# Shaping a nanobody against HypA

An arginine on a helix, offering both a positive charge and a long hydrocarbon stem, marks this site on the clostridial hydrogenase maturation factor HypA. Beside it runs a strand whose backbone is open to hydrogen bonding. All structures and outcomes described here are model predictions, and none comes from an experiment.

Target sequence: MHEMSLMQSIFEQLETEIKKRELTKVSAVKLAVGQLTAAVPSALEFCFEYFAKDTVCEGAELIIEEVPAKGYCHDCEQEFAIDKRFICPKCNSTNTETISGRELYIDYITVDS

Starting nanobody: EVQLVESGGGLVQPGGSLRLSCAASGFTISNAFMAWFRQAPGKEREGVSGIDGDDGTTYYADSVKGRFTISSDNAKNTVYLQMNSLRPEDTAVYYCARGRGILLKHLSPSAYEYWGKGTLVTVSS

The two are predicted to dock like this:
Amino acid sequence: MHEMSLMQSIFEQLETEIKKRELTKVSAVKLAVGQLTAAVPSALEFCFEYFAKDTVCEGAELIIEEVPAKGYCHDCEQEFAIDKRFICPKCNSTNTETISGRELYIDYITVDS
Amino acid sequence: EVQLVESGGGLVQPGGSLRLSCAASGFTISNAFMAWFRQAPGKEREGVSGIDGDDGTTYYADSVKGRFTISSDNAKNTVYLQMNSLRPEDTAVYYCARGRGILLKHLSPSAYEYWGKGTLVTVSS
């Protein structure tokens, strides 16, 4: 499942931080997830509970920020919302770049004090 | 109550220097991620520099590397930003901020929850 693979990658990052800082309990994890990943938030939450079971993350709140898919048109010099075609909706230029929407990262984690 | 009070802003000529201070109260800076952000008129707030209070690791935006230095004085519960070789594009309101937790994205505004009121830095001849 797509979300399972994404969450596995996230937990590899979490495990690195947990080990580095010798954490004994994680209370919340904030993810930034881009729209272009096509990940479903409820499926990510299910996967999070699966990976968190019997770890220091068990029972932690998963906070998901969906990052909108945005492009930049080099001909119009302005941002636009990306659709299927990745084309500037104002001038139909293909001289564009993706500036957001592919994110998959941990923003921050919180611990019990 | 968490409070962050910035000071040290002012008018300076290009190539000049300023030192900003952020006096923190209501928490101990050695237990927090602290950062400086700035916002120029008509622009979004952007990260400038950050410091992990636990191990002293520092982070800088590419635009300020080599010119700005973040530091802390735990005895005074204060974070500093030494700004050298100032340029007109450094003109902005500078904000001190405290992170929400253990940060993996150190210069993202969304990772910070407490903010000072800001101090204005103007770089102009």
């Amino acid at each position: 499942m797509h979300e399972m693979s994404l969450m596995q990658s996230i937990f590899e990052q979490l495990e690195t931080e947990i080990k580095k800082r010798e954490l004994t309990k994680v209370s919340a994890v904030k993810l930034a997830v881009g729209q272009l990943t096509a990940a479903v938030p409820s499926a990510l939450e299910f996967c999070f509970e699966y990976f968190a079971k019997d770890t220091v993350c068990e029972g932690a709140e998963l906070i998901i920020e969906e990052v909108p898919a945005k492009g930049y048109c080099h001909d119009c010099e302005q941002e636009f919302a990306i659709d299927k075609r990745f084309i500037c909706p104002k001038c139909n230029s293909t001289n564009t770049e993706t500036i957001s929407g592919r994110e998959l990262y941990i923003d921050y984690i919180t611990v019990d004090s | 109550e968490v409070q962050l009070v910035e000071s040290g802003g002012g008018l300076v000529q290009p190539g000049g220097s300023l030192r900003l201070s952020c006096a923190a109260s209501g928490f101990t800076i050695s237990n927090a991620f602290m950062a400086w952000f700035r916002q120029a008129p008509g622009k979004e707030r952007e990260g400038v520099s950050g410091i992990d209070g636990d191990d002293g690791t520092t982070y800088y935006a590419d635009s300020v590397k080599g010119r700005f230095t973040i530091s802390s004085d735990n005895a005074k519960n204060t974070v500093y930003l030494q700004m050298n070789s100032l340029r007109p594009e450094d003109t902005a309101v500078y904000y001190c901020a405290r992170g929400r937790g253990i940060l993996l994205k150190h210069l993202s505004p969304s990772a910070y929850e407490y903010w000072g009121k800001g101090t204005l830095v103007t770089v102009s001849s």

Numbering is sequential along each chain, without an antibody scheme. In the starting model, binder Asp52 in CDR2 forms a salt bridge with target Arg21. In CDR3, the backbone of Ile102 bonds to that of target Ile109, and the backbones of Leu104 and Lys105 to that of target Asp107. Each round mutates the best design so far and is compared with it.

## Round 1: D55L and S108T

The predicted effect is strongly positive, and both mutations are kept. In CDR2, Asp55 has no steady contact, whereas leucine lies against target Lys20 and Arg21, probably covering their hydrocarbon stems. Binder Asp54 also gains a salt bridge with Arg21. In CDR3, Ser108 grazes target Asp107 and threonine makes no lasting contact, so leucine is the likelier contributor.

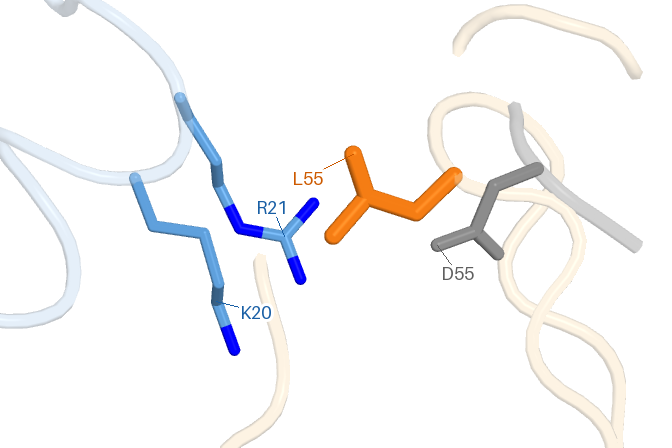
D55L beside target Lys20 and Arg21, with the old side chain gray, the new one orange and target residues blue. The close-ups each come from a single predicted structure, whose polar contacts are dashed; some don't hold up in repeat predictions, and the text doesn't count them.

## Round 2: G101M

This CDR3 mutation is predicted to be harmful. Glycine skims target Tyr108, Ile109 and Thr110, while methionine only brushes Arg21 and Val111. Binder Lys105 gains a hydrogen bond to target Tyr105, but Phe33 in CDR1 loses its contact with Arg21. A side chain here may disturb the loop's fit.

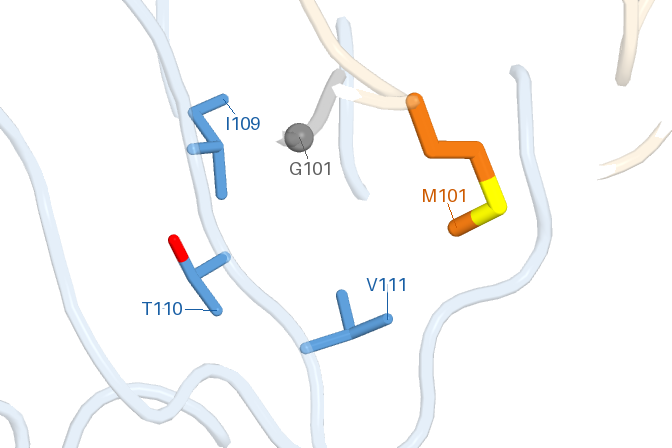
G101M with target Ile109, Thr110 and Val111.

## Round 3: D54G and L55D

The calculation strongly disfavors this pair. Glycine gives up Asp54's salt bridge with target Arg21, and aspartate gives up Leu55's contacts with Lys20 and Arg21. A hydrogen bond gained between binder Ser110 and target Asp107 apparently cannot offset the weakened hold on the helix.

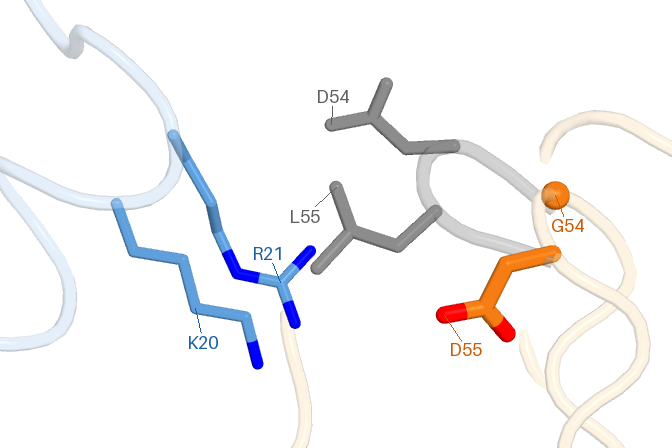
D54G and L55D with target Lys20 and Arg21.

## Round 4: L103A and P109V

These CDR3 mutations are computed to be favorable and are carried forward. Leu103 rests on target Tyr108, whereas alanine only grazes it and Asp107. Neither proline nor valine at binder position 109 makes steady contact. Binder Thr108 and Ser110 now hydrogen-bond to Asp107, and binder Ala111 settles on target Tyr108, although Asp54 loses its salt bridge. Either mutation might let the loop seat better.

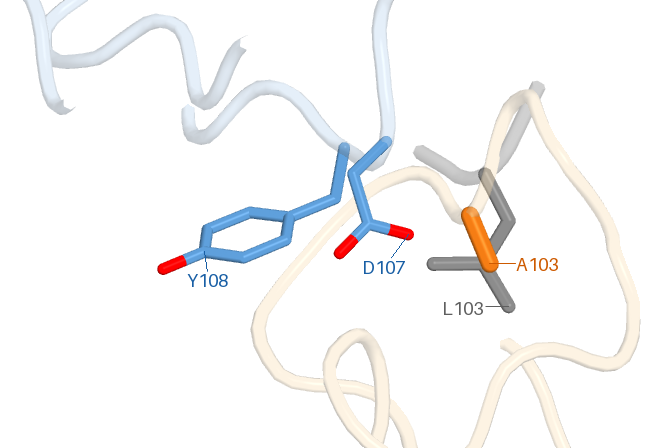
L103A with target Asp107 and Tyr108.

## Round 5: I102W and T108R

The predicted effect is strongly negative. Ile102 nestles among target Arg21, Leu23 and Ile109. Tryptophan keeps the backbone bond but packs against Arg21 alone, suggesting that it is too bulky, and binder Phe33 loses Arg21. Binder Arg108 trades threonine's hydrogen bond for salt bridges with target Glu65 and Asp107 and contacts with Tyr105, without rescuing the pair.

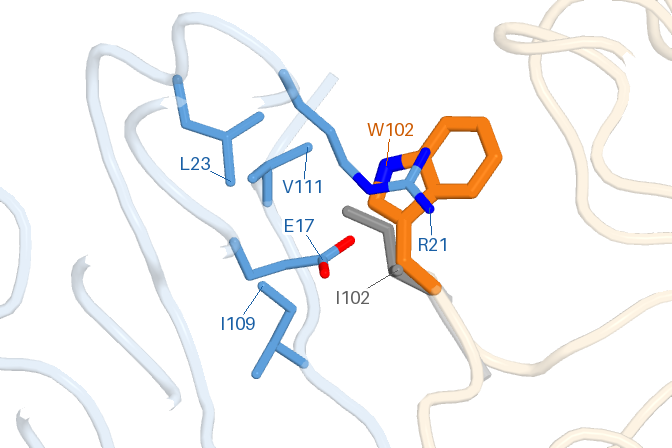
I102W with target Glu17, Arg21, Leu23, Ile109 and Val111.

## Round 6: L55D and R100Y

Together these are predicted to be harmful. Aspartate again forfeits leucine's contacts with target Lys20 and Arg21. In CDR3, tyrosine lies on target Tyr108 as Arg100 does, but binder Ala111 leaves that ring and binder Thr108 loses its bond to target Asp107.

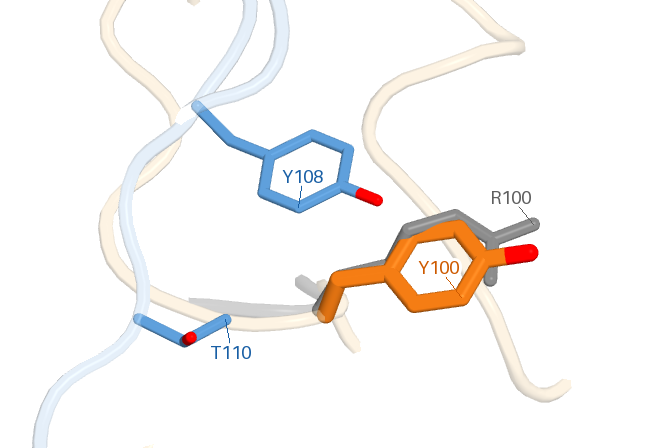
R100Y with target Tyr108 and Thr110.

## Round 7: L55Q and I102N

This pair is computed to be highly unfavorable. The model cannot place the binder reliably, so the new contacts are unknown. Polar amides replace the hydrophobic side chains on target Lys20 and Arg21 and around Leu23 and Ile109, plausibly undermining both patches.

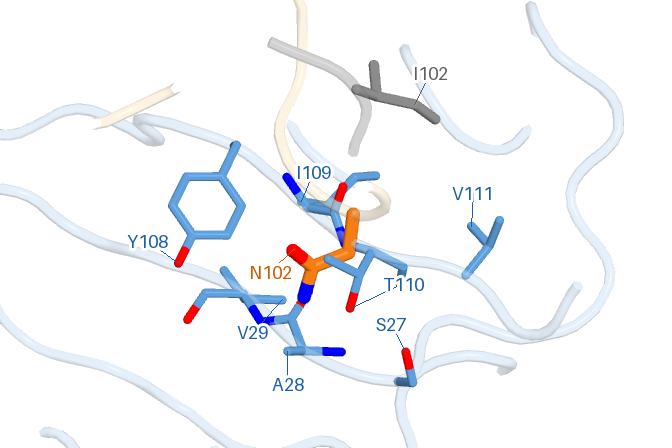
I102N laid onto the earlier design's pose, with target Tyr108, Ile109, Thr110 and Val111.

## Round 8: F33L and R100L

The calculation strongly disfavors these mutations. Leu33 loses phenylalanine's contact with target Arg21, perhaps because an aromatic face better suits arginine's flat, charged tip. Leu100 preserves the contact with target Tyr108. Binder Asp54 regains Arg21 and Ile102 reaches target Glu17, but neither compensates.

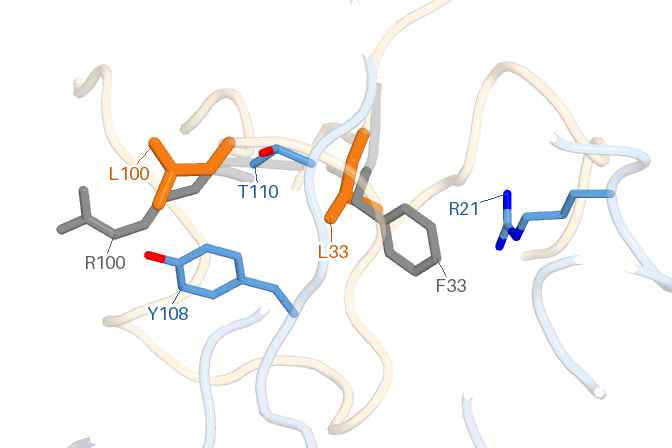
F33L and R100L with target Arg21, Tyr108 and Thr110.

## Round 9: L104Y and A111N

A large negative effect is predicted, and no dependable binding arrangement emerges. Beforehand, Leu104 lies against target Glu17 and Ile106, and Ala111 against target Tyr108. Both replacements are larger and more polar, so crowding is a possible cause.

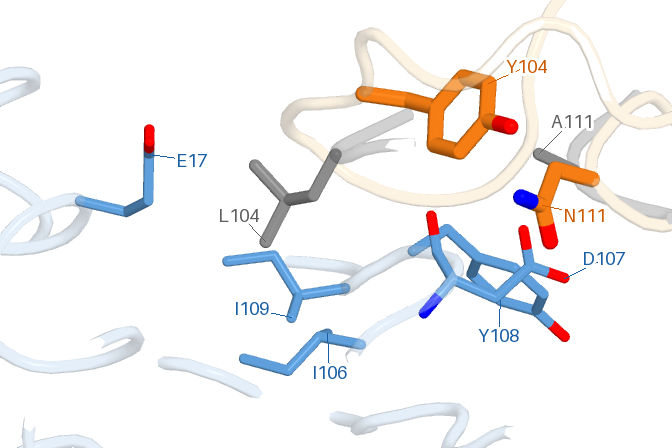
L104Y and A111N laid onto the earlier design's pose, with target Glu17, Ile106, Asp107, Tyr108 and Ile109.

## Round 10: D52E and A111N

The pair is computed to be unfavorable. Glutamate preserves Asp52's salt bridge with target Arg21, and binder Asp54 adds another. Asparagine leaves alanine's place on target Tyr108 to press on Asp107 and bond to its backbone. Binder Thr108 and Ser110 lose their bonds to Asp107, which may explain the cost.

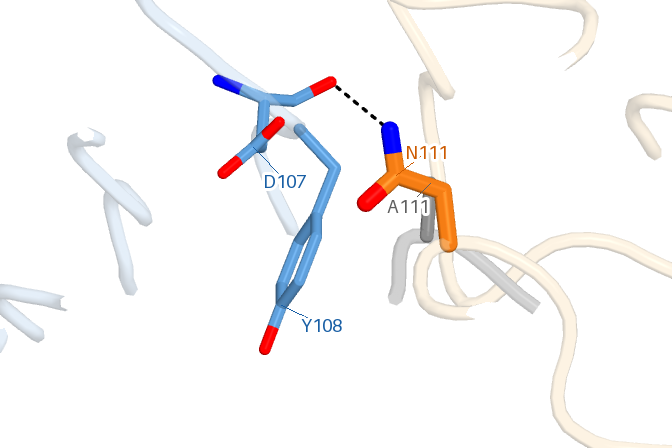
A111N with target Asp107 and Tyr108.

## Round 11: I102N and T108H

These mutations are predicted to be very harmful, leaving the binder's placement uncertain. Asparagine again replaces the isoleucine beside target Leu23 and Ile109, while histidine replaces the small hydroxyl partner of Asp107. The echo of round 7 suggests that binder position 102 needs a nonpolar side chain.

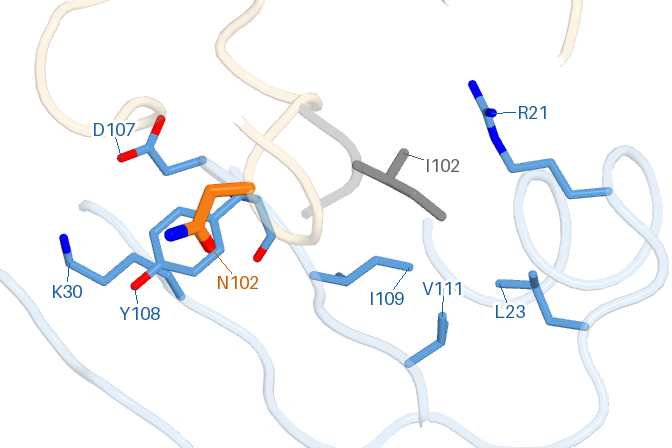
I102N laid onto the earlier design's pose, with target Arg21, Leu23, Ile109 and Val111.

## Round 12: R100K and G101L

The predicted effect is strongly negative, with no trustworthy model of the complex. Lysine keeps the charge but lacks the flat guanidinium of Arg100, which contacts target Tyr108. Leucine adds bulk where glycine skims target Ile109 and Thr110, possibly obstructing the strand pairing.

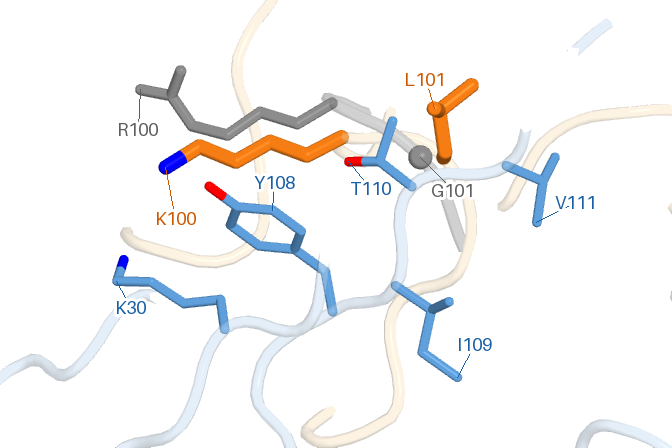
R100K and G101L with target Lys30, Tyr108, Ile109, Thr110 and Val111.

## Round 13: T108S

Restoring this CDR3 serine is predicted to be helpful, and the mutation is kept. Serine retains the hydrogen bond to target Asp107, and binder Lys105 now also packs against that residue. Removing threonine's methyl group may permit a closer fit.

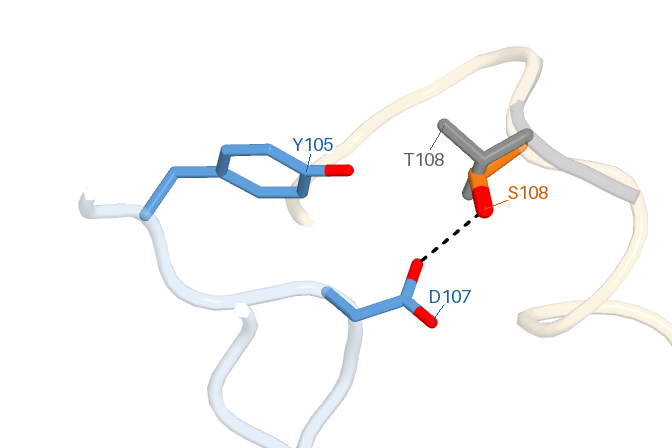
T108S with target Tyr105 and Asp107.

## Round 14: R100M and L104I

The calculation disfavors this combination. Methionine keeps arginine's contact with target Tyr108. Isoleucine keeps leucine's backbone bond and its contacts with target Glu17 and Ile106, adding Tyr108 and Ile109. The contacts do not explain the decline.

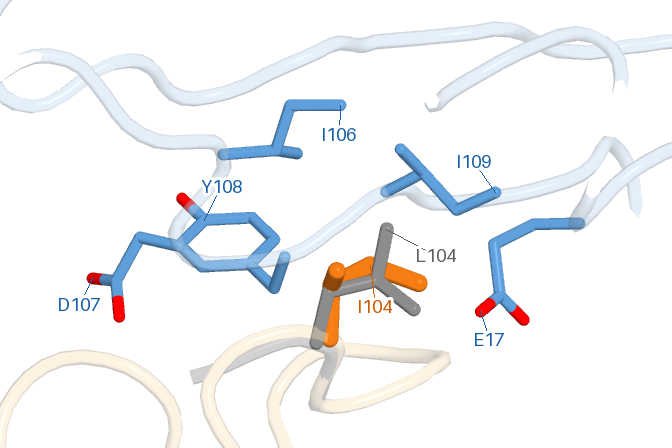
L104I with target Glu17, Ile106, Asp107, Tyr108 and Ile109.

## Round 15: R100K and A111P

This pair is computed to be highly unfavorable. Both new residues still touch target Tyr108, but Lys100 brings its charge near target Lys30, where repulsion is likely. Proline also presses on target Asp107, which loses its packing with binder Lys105 and its bond to binder Ser108.

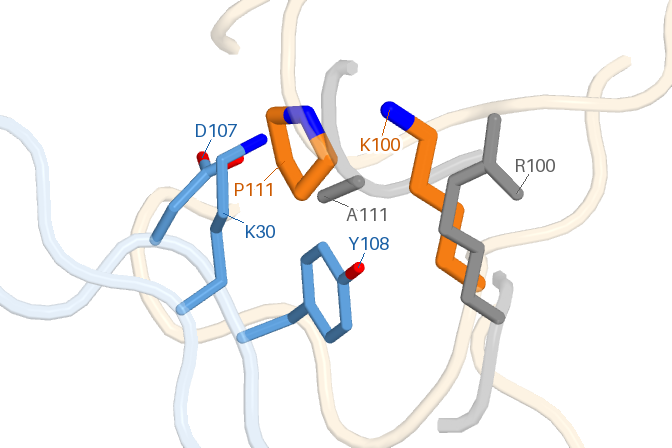
R100K and A111P with target Lys30, Asp107 and Tyr108.

## Round 16: A111L

On its own, this mutation is predicted to be very harmful. Leucine extends alanine's contact with target Tyr108 to Asp107. Binder Lys105 loses both its backbone bond and its packing there, and Phe33 loses target Arg21. The extra bulk seems to pry the loop from the strand.

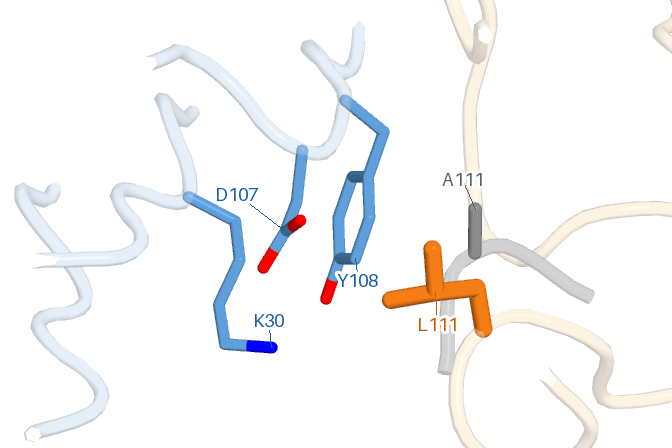
A111L with target Lys30, Asp107 and Tyr108.

## Round 17: L55D and S108A

The predicted effect is large and negative. Aspartate forms a salt bridge with target Lys20 but surrenders leucine's packing on Lys20 and Arg21. Alanine, lacking serine's hydroxyl, merely grazes target Asp107. Either loss could outweigh the new charge pair.

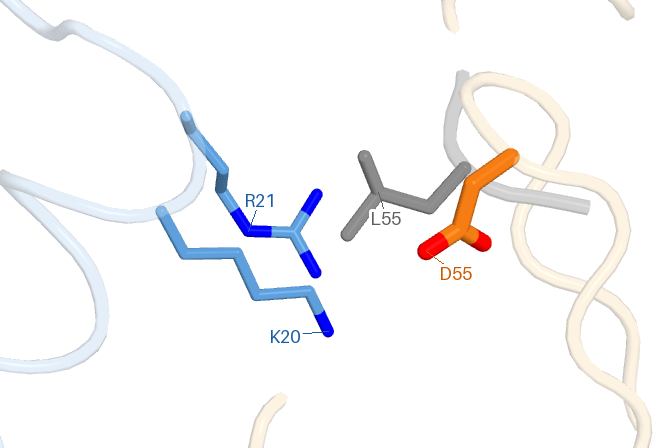
L55D with target Lys20 and Arg21.

## Round 18: G101D

The calculation strongly disfavors this mutation. Where glycine skims the strand, aspartate presses on target Thr110 and Val111 and bonds to the Val111 backbone. Binder Leu55 loses target Arg21. As with methionine, a side chain here appears to shift the binder against the helix.

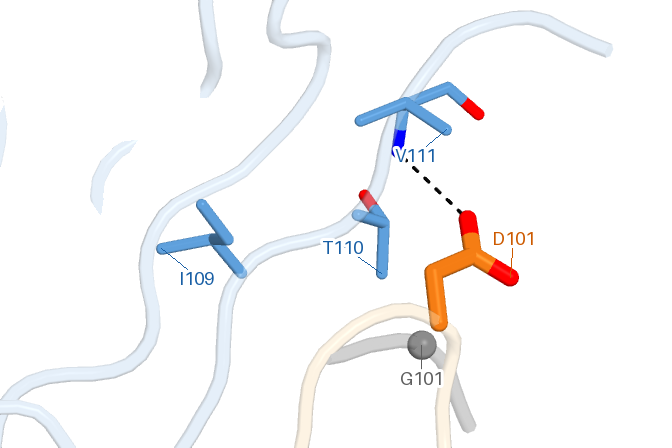
G101D with target Ile109, Thr110 and Val111.

## The resulting design

The best design overall comes from round 13 and differs from the start by D55L, L103A and P109V. It is computed to be far more favorable, with a confidently modelled interface.

Final nanobody: EVQLVESGGGLVQPGGSLRLSCAASGFTISNAFMAWFRQAPGKEREGVSGIDGDLGTTYYADSVKGRFTISSDNAKNTVYLQMNSLRPEDTAVYYCARGRGIALKHLSVSAYEYWGKGTLVTVSS

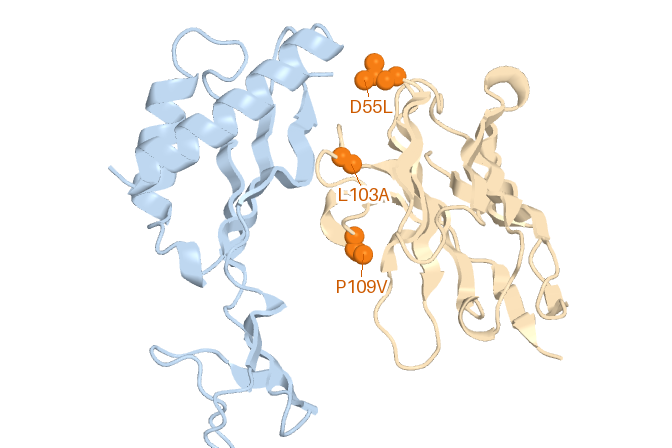
The whole final complex, with the target pale blue, the binder pale orange and side chains that differ from the start as orange spheres.

## What HypA asks of a binder

On the helix, the predictions favor surrounding target Arg21 with an aromatic ring at binder position 33, an acid at 52, and aliphatic side chains at 55 and 102. Binder Ile102 also reaches target Leu23 and Ile109, while Leu104 covers target Glu17 and Ile106.

Along the strand, they favor backbone pairing through binder residues 102, 104 and 105, serine hydroxyls at 108 and 110 for target Asp107, and binder Arg100 and Ala111 against target Tyr108. Glycine at binder position 101, alanine at 111 and serine over threonine at 108 rest on single mutations. The other side-chain preferences are inferred from paired mutations or contacts alone.

The predictions argue against a side chain at binder position 101, bulk at 111, polar residues at 55 or 102, oversized rings at 102 or 104, and lysine near target Lys30. Added contacts generally fare poorly when they come at the expense of those already holding the helix and strand.